User: The target is a DUF3263 domain-containing protein from an unclassified Rhodococcus, possibly just one domain of it.

Target sequence: MLLKSDRAILDFALKWLPWGGGSDEDIMVGFGLSAVQFYSRLQAFLDSGARPQDLNETNVVELYRLCNSHLAQVRRLRK

Starting nanobody, numbered sequentially along the chain: DVQLVESGGGLVQAGGSLGLSCAASGTTISTADMGWYRQAPGKQREMVATSLSNGYTVYADSAKGRFTISRDNAKNTVYLQMNSLKPEDTAVYYCNYAVIGRGGRYEDYWGQGTQVTVSS

Structure prediction before any mutation:
């Protein structure tokens, strides 16, 4: 079962996926989340195995890569 | 330079099994996403299975329950075990290697492909 907030996070990520994700500003304004918080929650959702009808397996790979790209940037900066 | 060499393709009867392998050189696969894609004549290339660098695997609906992707990091090789093959699985199968490049974007590398033909 999807939480409403997880649904909204997924919808936003899918909407902006062709552009490499939404801006950090839009994420903060829309969700009150940092980029780390946003992509960590998206990754946790994907790890849960939930697959709503509008989420095909190609999108799953693309969303994981979106999360990895953004979270990898944070890891490089934590030094 | 990254090179990917697929092997294991061939002709098999419907209901049969076939194992593909993809040996990588010029890089290590341990930190990469590795995948299998296929392209039948007149169709677009489609994902079959992906082994993500984080340890998760993702399968196309057409492959679930029949195909298994695995990797051997020590041999720098990724595999696709295909069971219960159907004529619609007939395609050229391509190995895919993907890593995050310097610009924060994924870069894809492809093998030359191996033909799989499933006869009825």
């Amino acid at each position: 079962m999807l939480l409403k907030s997880d649904r909204a996070i997924l919808d936003f990520a899918l909407k902006w996926l062709p552009w490499g994700g939404g801006s950090d500003e839009d994420i903060m304004v829309g969700f009150g989340l940092s980029a780390v918080q946003f992509y960590s929650r998206l990754q946790a959702f994907l790890d849960s195995g939930a697959r709503p009808q509008d989420l095909n397996e190609t999108n799953v790979v693309e969303l994981y890569r979106l999360c990895n790209s953004h979270l990898a940037q944070v890891r490089r900066l934590r030094k | 330079d990254v090179q990917l060499v697929e092997s294991g393709g061939g002709l098999v009867q419907a209901g049969g099994s076939l194992g593909l392998s993809c040996a990588a050189s010029g890089t290590t696969i341990s930190t990469a996403d590795m995948g299998w894609y296929r392209q039948a004549p007149g169709k677009q290339r489609e994902m079959v299975a992906t082994s993500l660098s984080n340890g998760y695997t993702v399968y196309a609906d057409s492959a679930k329950g029949r195909f298994t992707i695995s990797r051997d990091n020590a041999k720098n090789t990724v595999y696709l075990q295909m069971n219960s093959l159907k004529p619609e699985d007939t395609a050229v199968y391509y190995c895919n290697y993907a890593v995050i490049g310097r610009g924060g974007r994924y870069e894809d590398y492809w093998g030359q492909g191996t033909q799989v033909t499933v006869s009825s």

Expert: The structures and binding effects here are all model predictions, so experiments could show something different.

User: Does I100L in the binder strengthen or weaken the complex with the target?

Expert: It is predicted to strengthen it. In CDR3, I100 rests against the target's N68, while L100 touches both N68 and S69. Leucine branches farther from the backbone, which may let it lie more fully along this helical surface. This design becomes the running best.

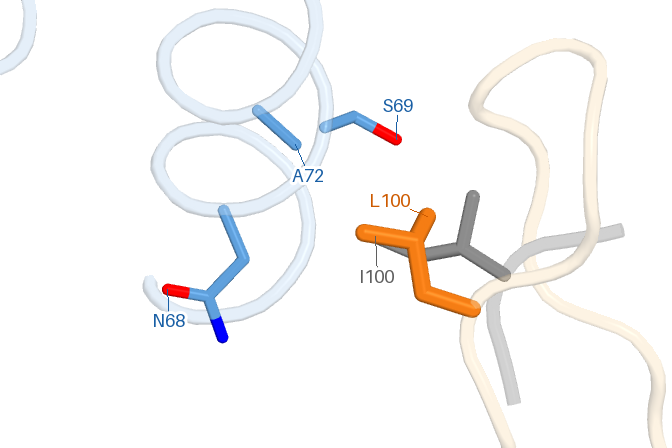
I100L beside the target's N68, S69 and A72, with the old side chain in gray, the new one in orange and target residues in blue. Each close-up shows one of several predicted models, with close polar atoms joined by dashes; some don't hold up in repeat predictions, and the text doesn't count them.

User: Is D33P favourable or unfavourable for binding?

Expert: Strongly unfavourable, according to the prediction. D33 in CDR1 lies against the target's R65 and forms a salt bridge with it. With proline, the binder has no reliable placement on the target. Proline removes the charge and also constrains the backbone, and this design cannot separate those effects. D33 stays.

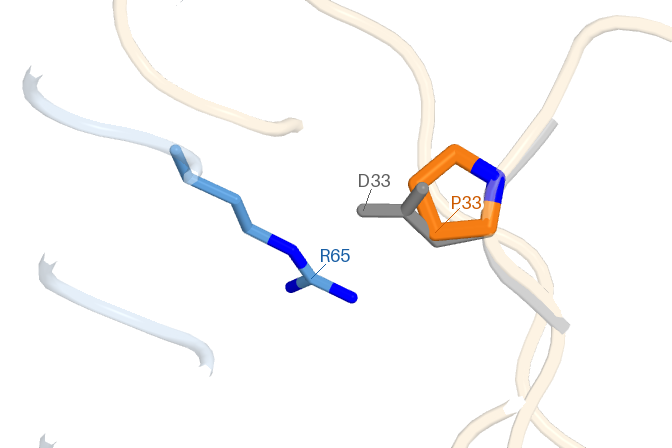
D33P near the target's R65, with the variant laid onto the earlier design's pose.

User: Would you expect G104H to help this binder engage the target?

Expert: No, predicted engagement seems unaffected. G104 in CDR3 makes a backbone hydrogen bond to the target's S69. Histidine preserves it and extends to the target's A72, Q73 and R76. There is evidently room for a ring, but the added contacts bring no clear gain, and the running best keeps glycine.

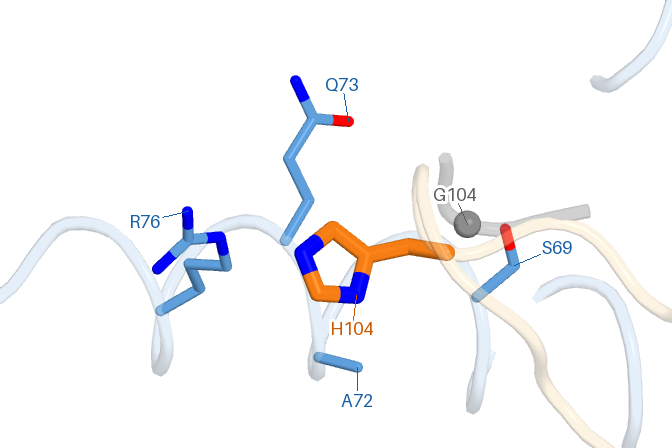
G104H with the target's S69, A72, Q73 and R76.

User: If L100G were adopted, would it be worth keeping for binding purposes?

Expert: No, predicted binding declines sharply. Glycine removes the side chain that covers the target's N68 and S69, and no dependable pose emerges. Lost packing and a more flexible CDR3 could both contribute. L100 remains.

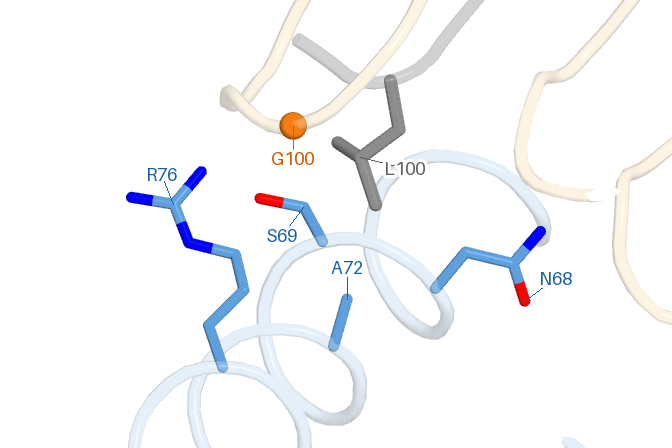
L100G with the target's N68, S69, A72 and R76.

User: Does G103R strengthen or weaken the complex?

Expert: It does neither in the model. G103 in CDR3 only grazes the target's Q73, and arginine only grazes its R76. The position seems too peripheral for even a long, charged side chain to matter, so the mutation is not carried forward.

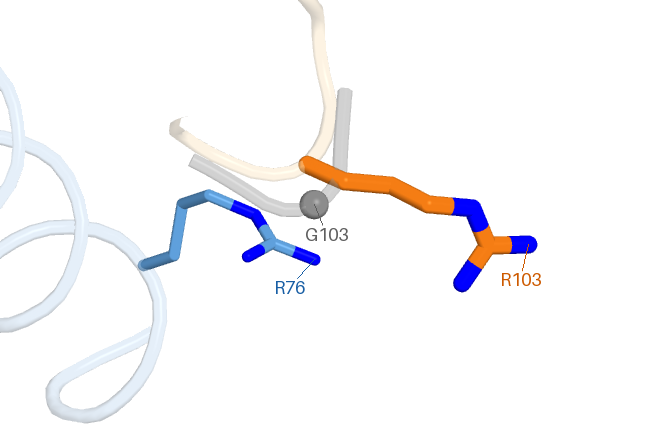
G103R near the target's R76.

User: Is N96F favourable or unfavourable?

Expert: Neither; it looks neutral in the prediction. Both asparagine and phenylalanine at this CDR3 position just brush the target's R65. Elsewhere, the binder's D33 loses its contact and salt bridge with R65, while its D61 is no longer close to the like-charged target residue E57. Those changes may offset each other, or both may be minor. N96 stays.

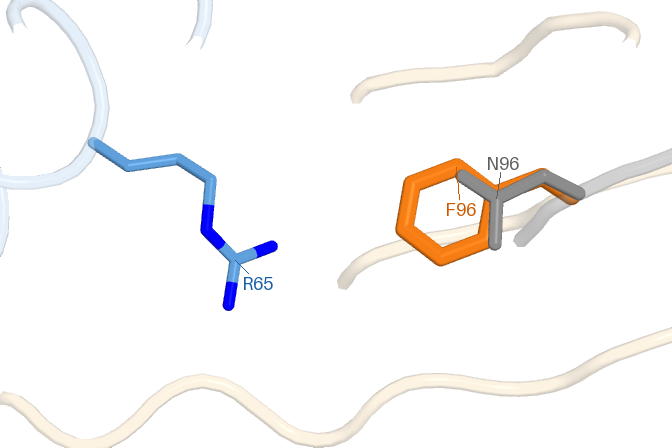
N96F next to the target's R65.

User: Would you expect T50W to help engagement?

Expert: No, it should hinder it severely. T50 in CDR2 sits against the target's V61, and with tryptophan the model cannot settle on a bound arrangement. The likely reason is that a large double ring does not fit where the small threonine does. T50 is retained.

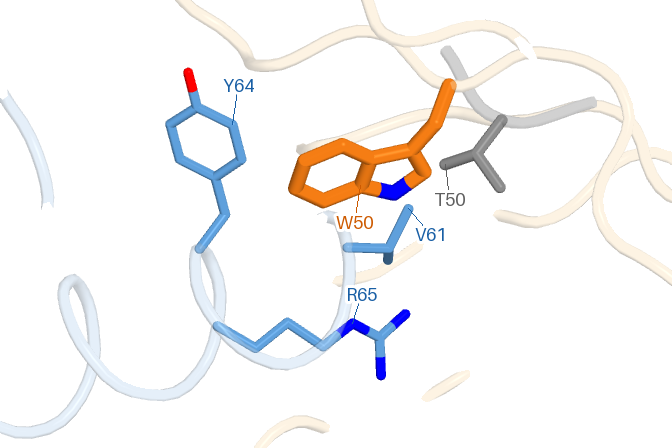
T50W with the target's V61, Y64 and R65.

User: Would G103N be worth keeping?

Expert: Not especially; computed binding barely changes. Glycine's faint contact with the target's Q73 gives way to an equally faint one between asparagine and the target's R76. As with arginine, the side chain appears to have little to grip. The running best still carries only I100L.

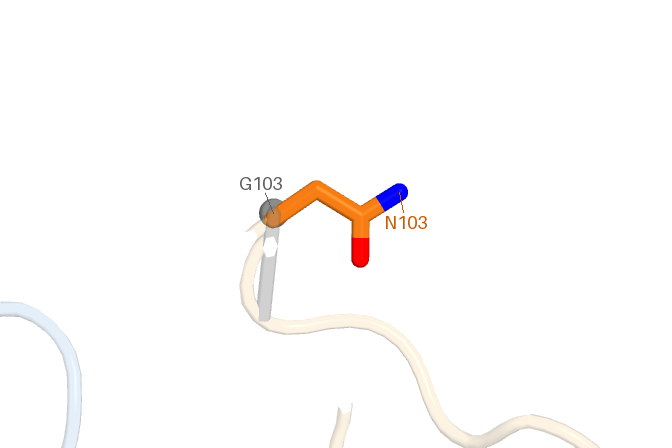
G103N, with no target residue close enough to be drawn.

User: Does G103N/Y106W strengthen or weaken the complex?

Expert: It is predicted to weaken it greatly. Y106 in CDR3 lies against the target's R65 and N68 and hydrogen-bonds to N68, whereas the double mutant finds no convincing pose. Since G103N alone is neutral, Y106W is the probable cause. Tryptophan is bulkier and lacks the hydroxyl, so it may spoil both the fit and the bond. Neither mutation is kept.

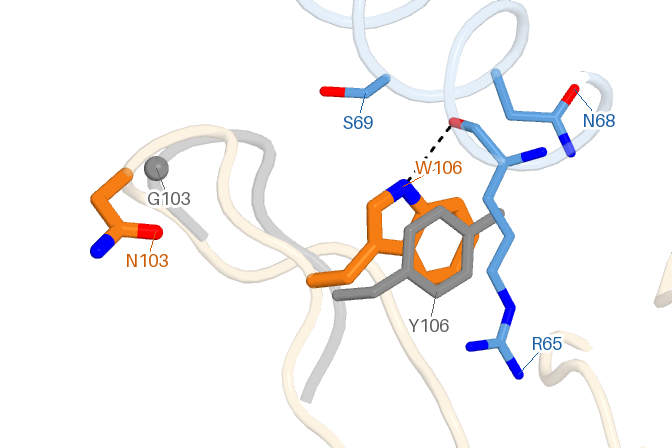
G103N/Y106W with the target's R65, N68 and S69.

User: Is L100W favourable or unfavourable?

Expert: Unfavourable in the model. Where leucine touches the target's N68 and S69, tryptophan touches S69 and Q73. The binder's G104 also loses its backbone hydrogen bond to S69, and its Y106 stops packing against N68. The larger ring seems to displace its CDR3 neighbours, so leucine stays.

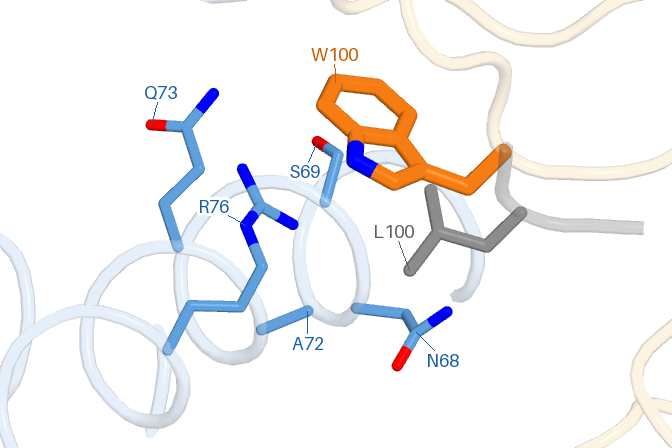
L100W with the target's N68, S69, A72, Q73 and R76.

User: Would you expect Y56L/L100N to help the binder engage?

Expert: No, it should hinder engagement. In the running best, Y56 in CDR2 contacts the target's D47 and Y64, and L100 contacts its N68 and S69. The new design cannot be placed with confidence. Shortening the reach at 56 or making 100 polar could be responsible, but neither mutation appears alone. Both are dropped.

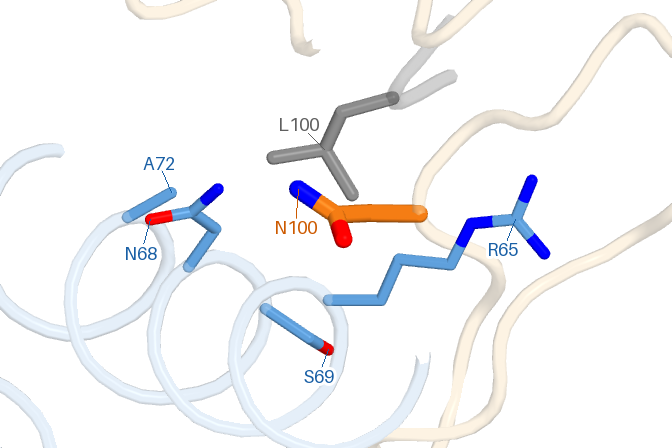
The L100N mutation with the target's R65, N68, S69 and A72.

User: If Y56R/G104H were adopted, would it be worth keeping?

Expert: Yes, predicted binding improves. R56 keeps tyrosine's contacts with the target's D47 and Y64 and adds a salt bridge to D47. H104 keeps the backbone hydrogen bond to the target's S69 and reaches Q73 and R76, although the binder's Y106 loses its packing against N68.

Because G104H alone is neutral, the gain probably comes from arginine, whose long chain can lie along Y64 while its charge meets D47. Cooperation with histidine remains possible. The running best is now Y56R/I100L/G104H.

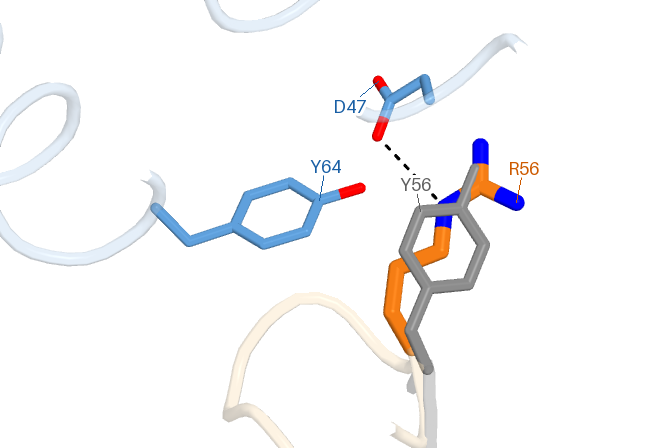
The Y56R mutation with the target's D47 and Y64.

User: Does Y106F strengthen or weaken the complex?

Expert: It weakens the modelled complex. Phenylalanine still touches the target's R65 and picks up S69, but it has no hydroxyl to hydrogen-bond with N68, and the pose shifts. The binder gains contacts from M47 to the target's V61 and from R56 to Q43, plus a hydrogen bond from N54 to N68. It loses the packing of R56 against the target's D47, and of V58 and K64 against E57. The hydroxyl seems to help hold the binder in register, so Y106 stays.

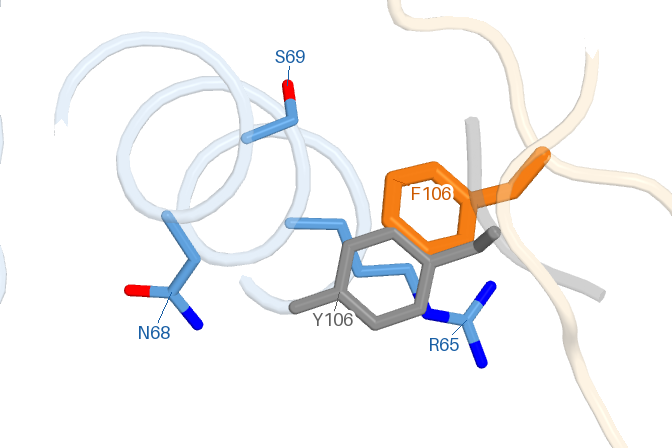
Y106F with the target's R65, N68 and S69.

User: Is L100G/H104G favourable or unfavourable?

Expert: It is predicted to be highly unfavourable. G100 makes no lasting contact where leucine meets the target's N68 and S69. G104 merely skims S69 and Q73, without histidine's packing or the backbone hydrogen bond. The binder's V58 gains contact with the target's Y64, while its K64 stops packing against E57. The earlier single mutations at these positions point to the loss of leucine as the main cause. The running best is unchanged.

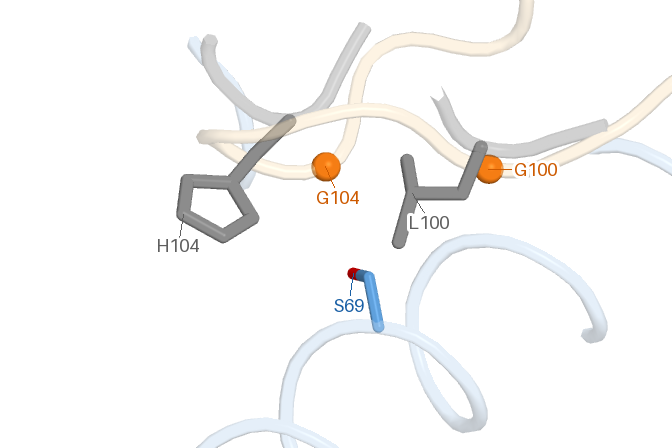
L100G/H104G near the target's S69, with the old binder laid onto the new pose.

User: Would you expect L52F to help engagement?

Expert: Yes, it should help. L52 in CDR2 touches the target's Y64, while phenylalanine spans both Y64 and V61. Other binder residues gain contacts too: M47 with the target's V61, V58 with Y64, and R56 with Q43. The broad ring plausibly completes a hydrophobic cluster over this patch.

R56 loses its packing against the target's D47 but keeps the salt bridge. The binder's D33 loses its contact and salt bridge with R65, which suggests that this pairing is dispensable and that D33P suffers more from proline itself. L52F joins the running best.

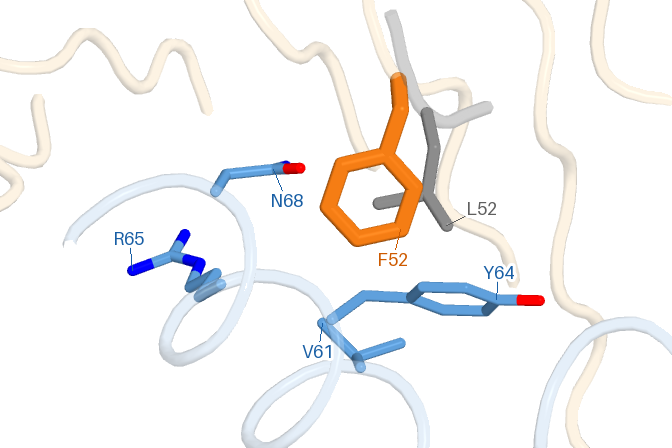
L52F with the target's V61, Y64, R65 and N68.

User: Would G103S be worth keeping?

Expert: Not especially; predicted binding hardly moves. Neither glycine nor serine holds a consistent contact with the target here. A hydrogen bond from the binder's N96 to the target's R65 disappears at no evident cost. G103 stays.

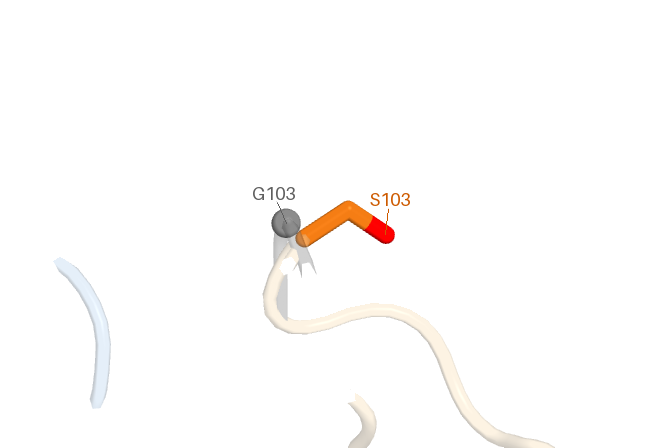
G103S, with no target residue near enough to be shown.

User: Does F52M strengthen or weaken the complex?

Expert: It is predicted to weaken it substantially. Methionine keeps contact with the target's Y64 but loses V61. The binder's M47 also leaves V61, its N96 loses the hydrogen bond to R65, and its Y106 stops packing against N68. D33 regains its contact and salt bridge with the target's R65, and R56 rests against D47 again, without rescuing the design. A flexible chain may fill this patch less well than a rigid ring, though the contacts do not fully explain the size of the drop. F52 is retained.

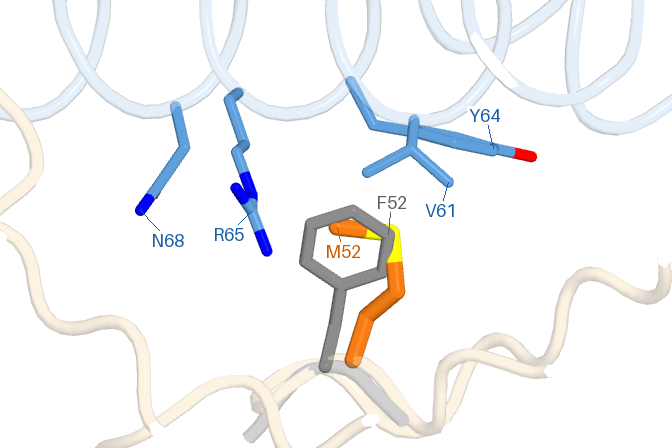
F52M with the target's V61, Y64, R65 and N68.

User: Is Y106E favourable or unfavourable?

Expert: Very unfavourable in the prediction. Glutamate stays against the target's R65 and forms a salt bridge with it, but gives up tyrosine's packing and hydrogen bond with N68. The binder's D108 already pairs with R65, so another acid may add little to offset that loss. Y106 stays.

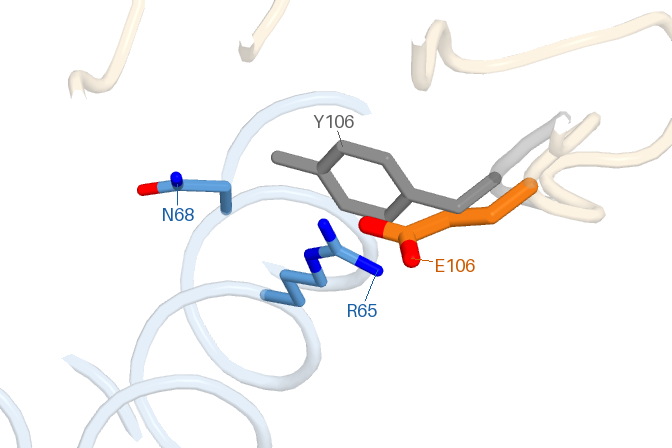
Y106E with the target's R65 and N68.

User: Which design is best overall, and what does this target want from a binder?

Expert: The best is L52F/Y56R/I100L/G104H, predicted to bind far better than the starting nanobody, with moderate confidence in its modelled interface.

Final sequence: DVQLVESGGGLVQAGGSLGLSCAASGTTISTADMGWYRQAPGKQREMVATSFSNGRTVYADSAKGRFTISRDNAKNTVYLQMNSLKPEDTAVYYCNYAVLGRGHRYEDYWGQGTQVTVSS

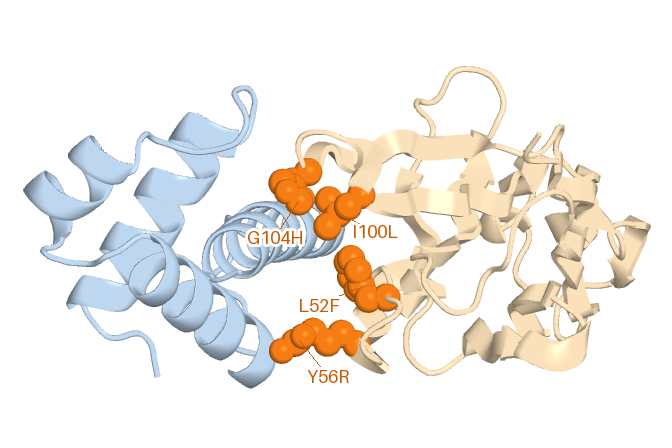
The whole final complex, with the target in pale blue, the binder in pale orange and side chains that differ from the start as orange spheres.

The predictions favour a binder that covers the target's helical surface with close-fitting side chains. Around the target's V61 and Y64, they favour an aromatic ring at binder position 52, supported by M47, V58 and a small T50. At 56 they favour arginine, which lies along Y64, pairs with D47 and hydrogen-bonds to Q43. The binder's K64 and D108 supply salt bridges to the target's E57 and R65.

Around the target's R65, N68 and S69, the preference is for leucine at binder position 100 and tyrosine at 106, which offers both a ring and a hydrogen bond to N68. Position 104 contributes a backbone hydrogen bond to S69, and histidine there also reaches Q73 and R76, though it shows no benefit alone. Position 103 tolerates every side chain tried, and 96 accepts phenylalanine.

The predictions argue against proline at 33, tryptophan at 50 or 100, methionine at 52, glycine at 100, and trading away the tyrosine at 106, even for an extra salt bridge.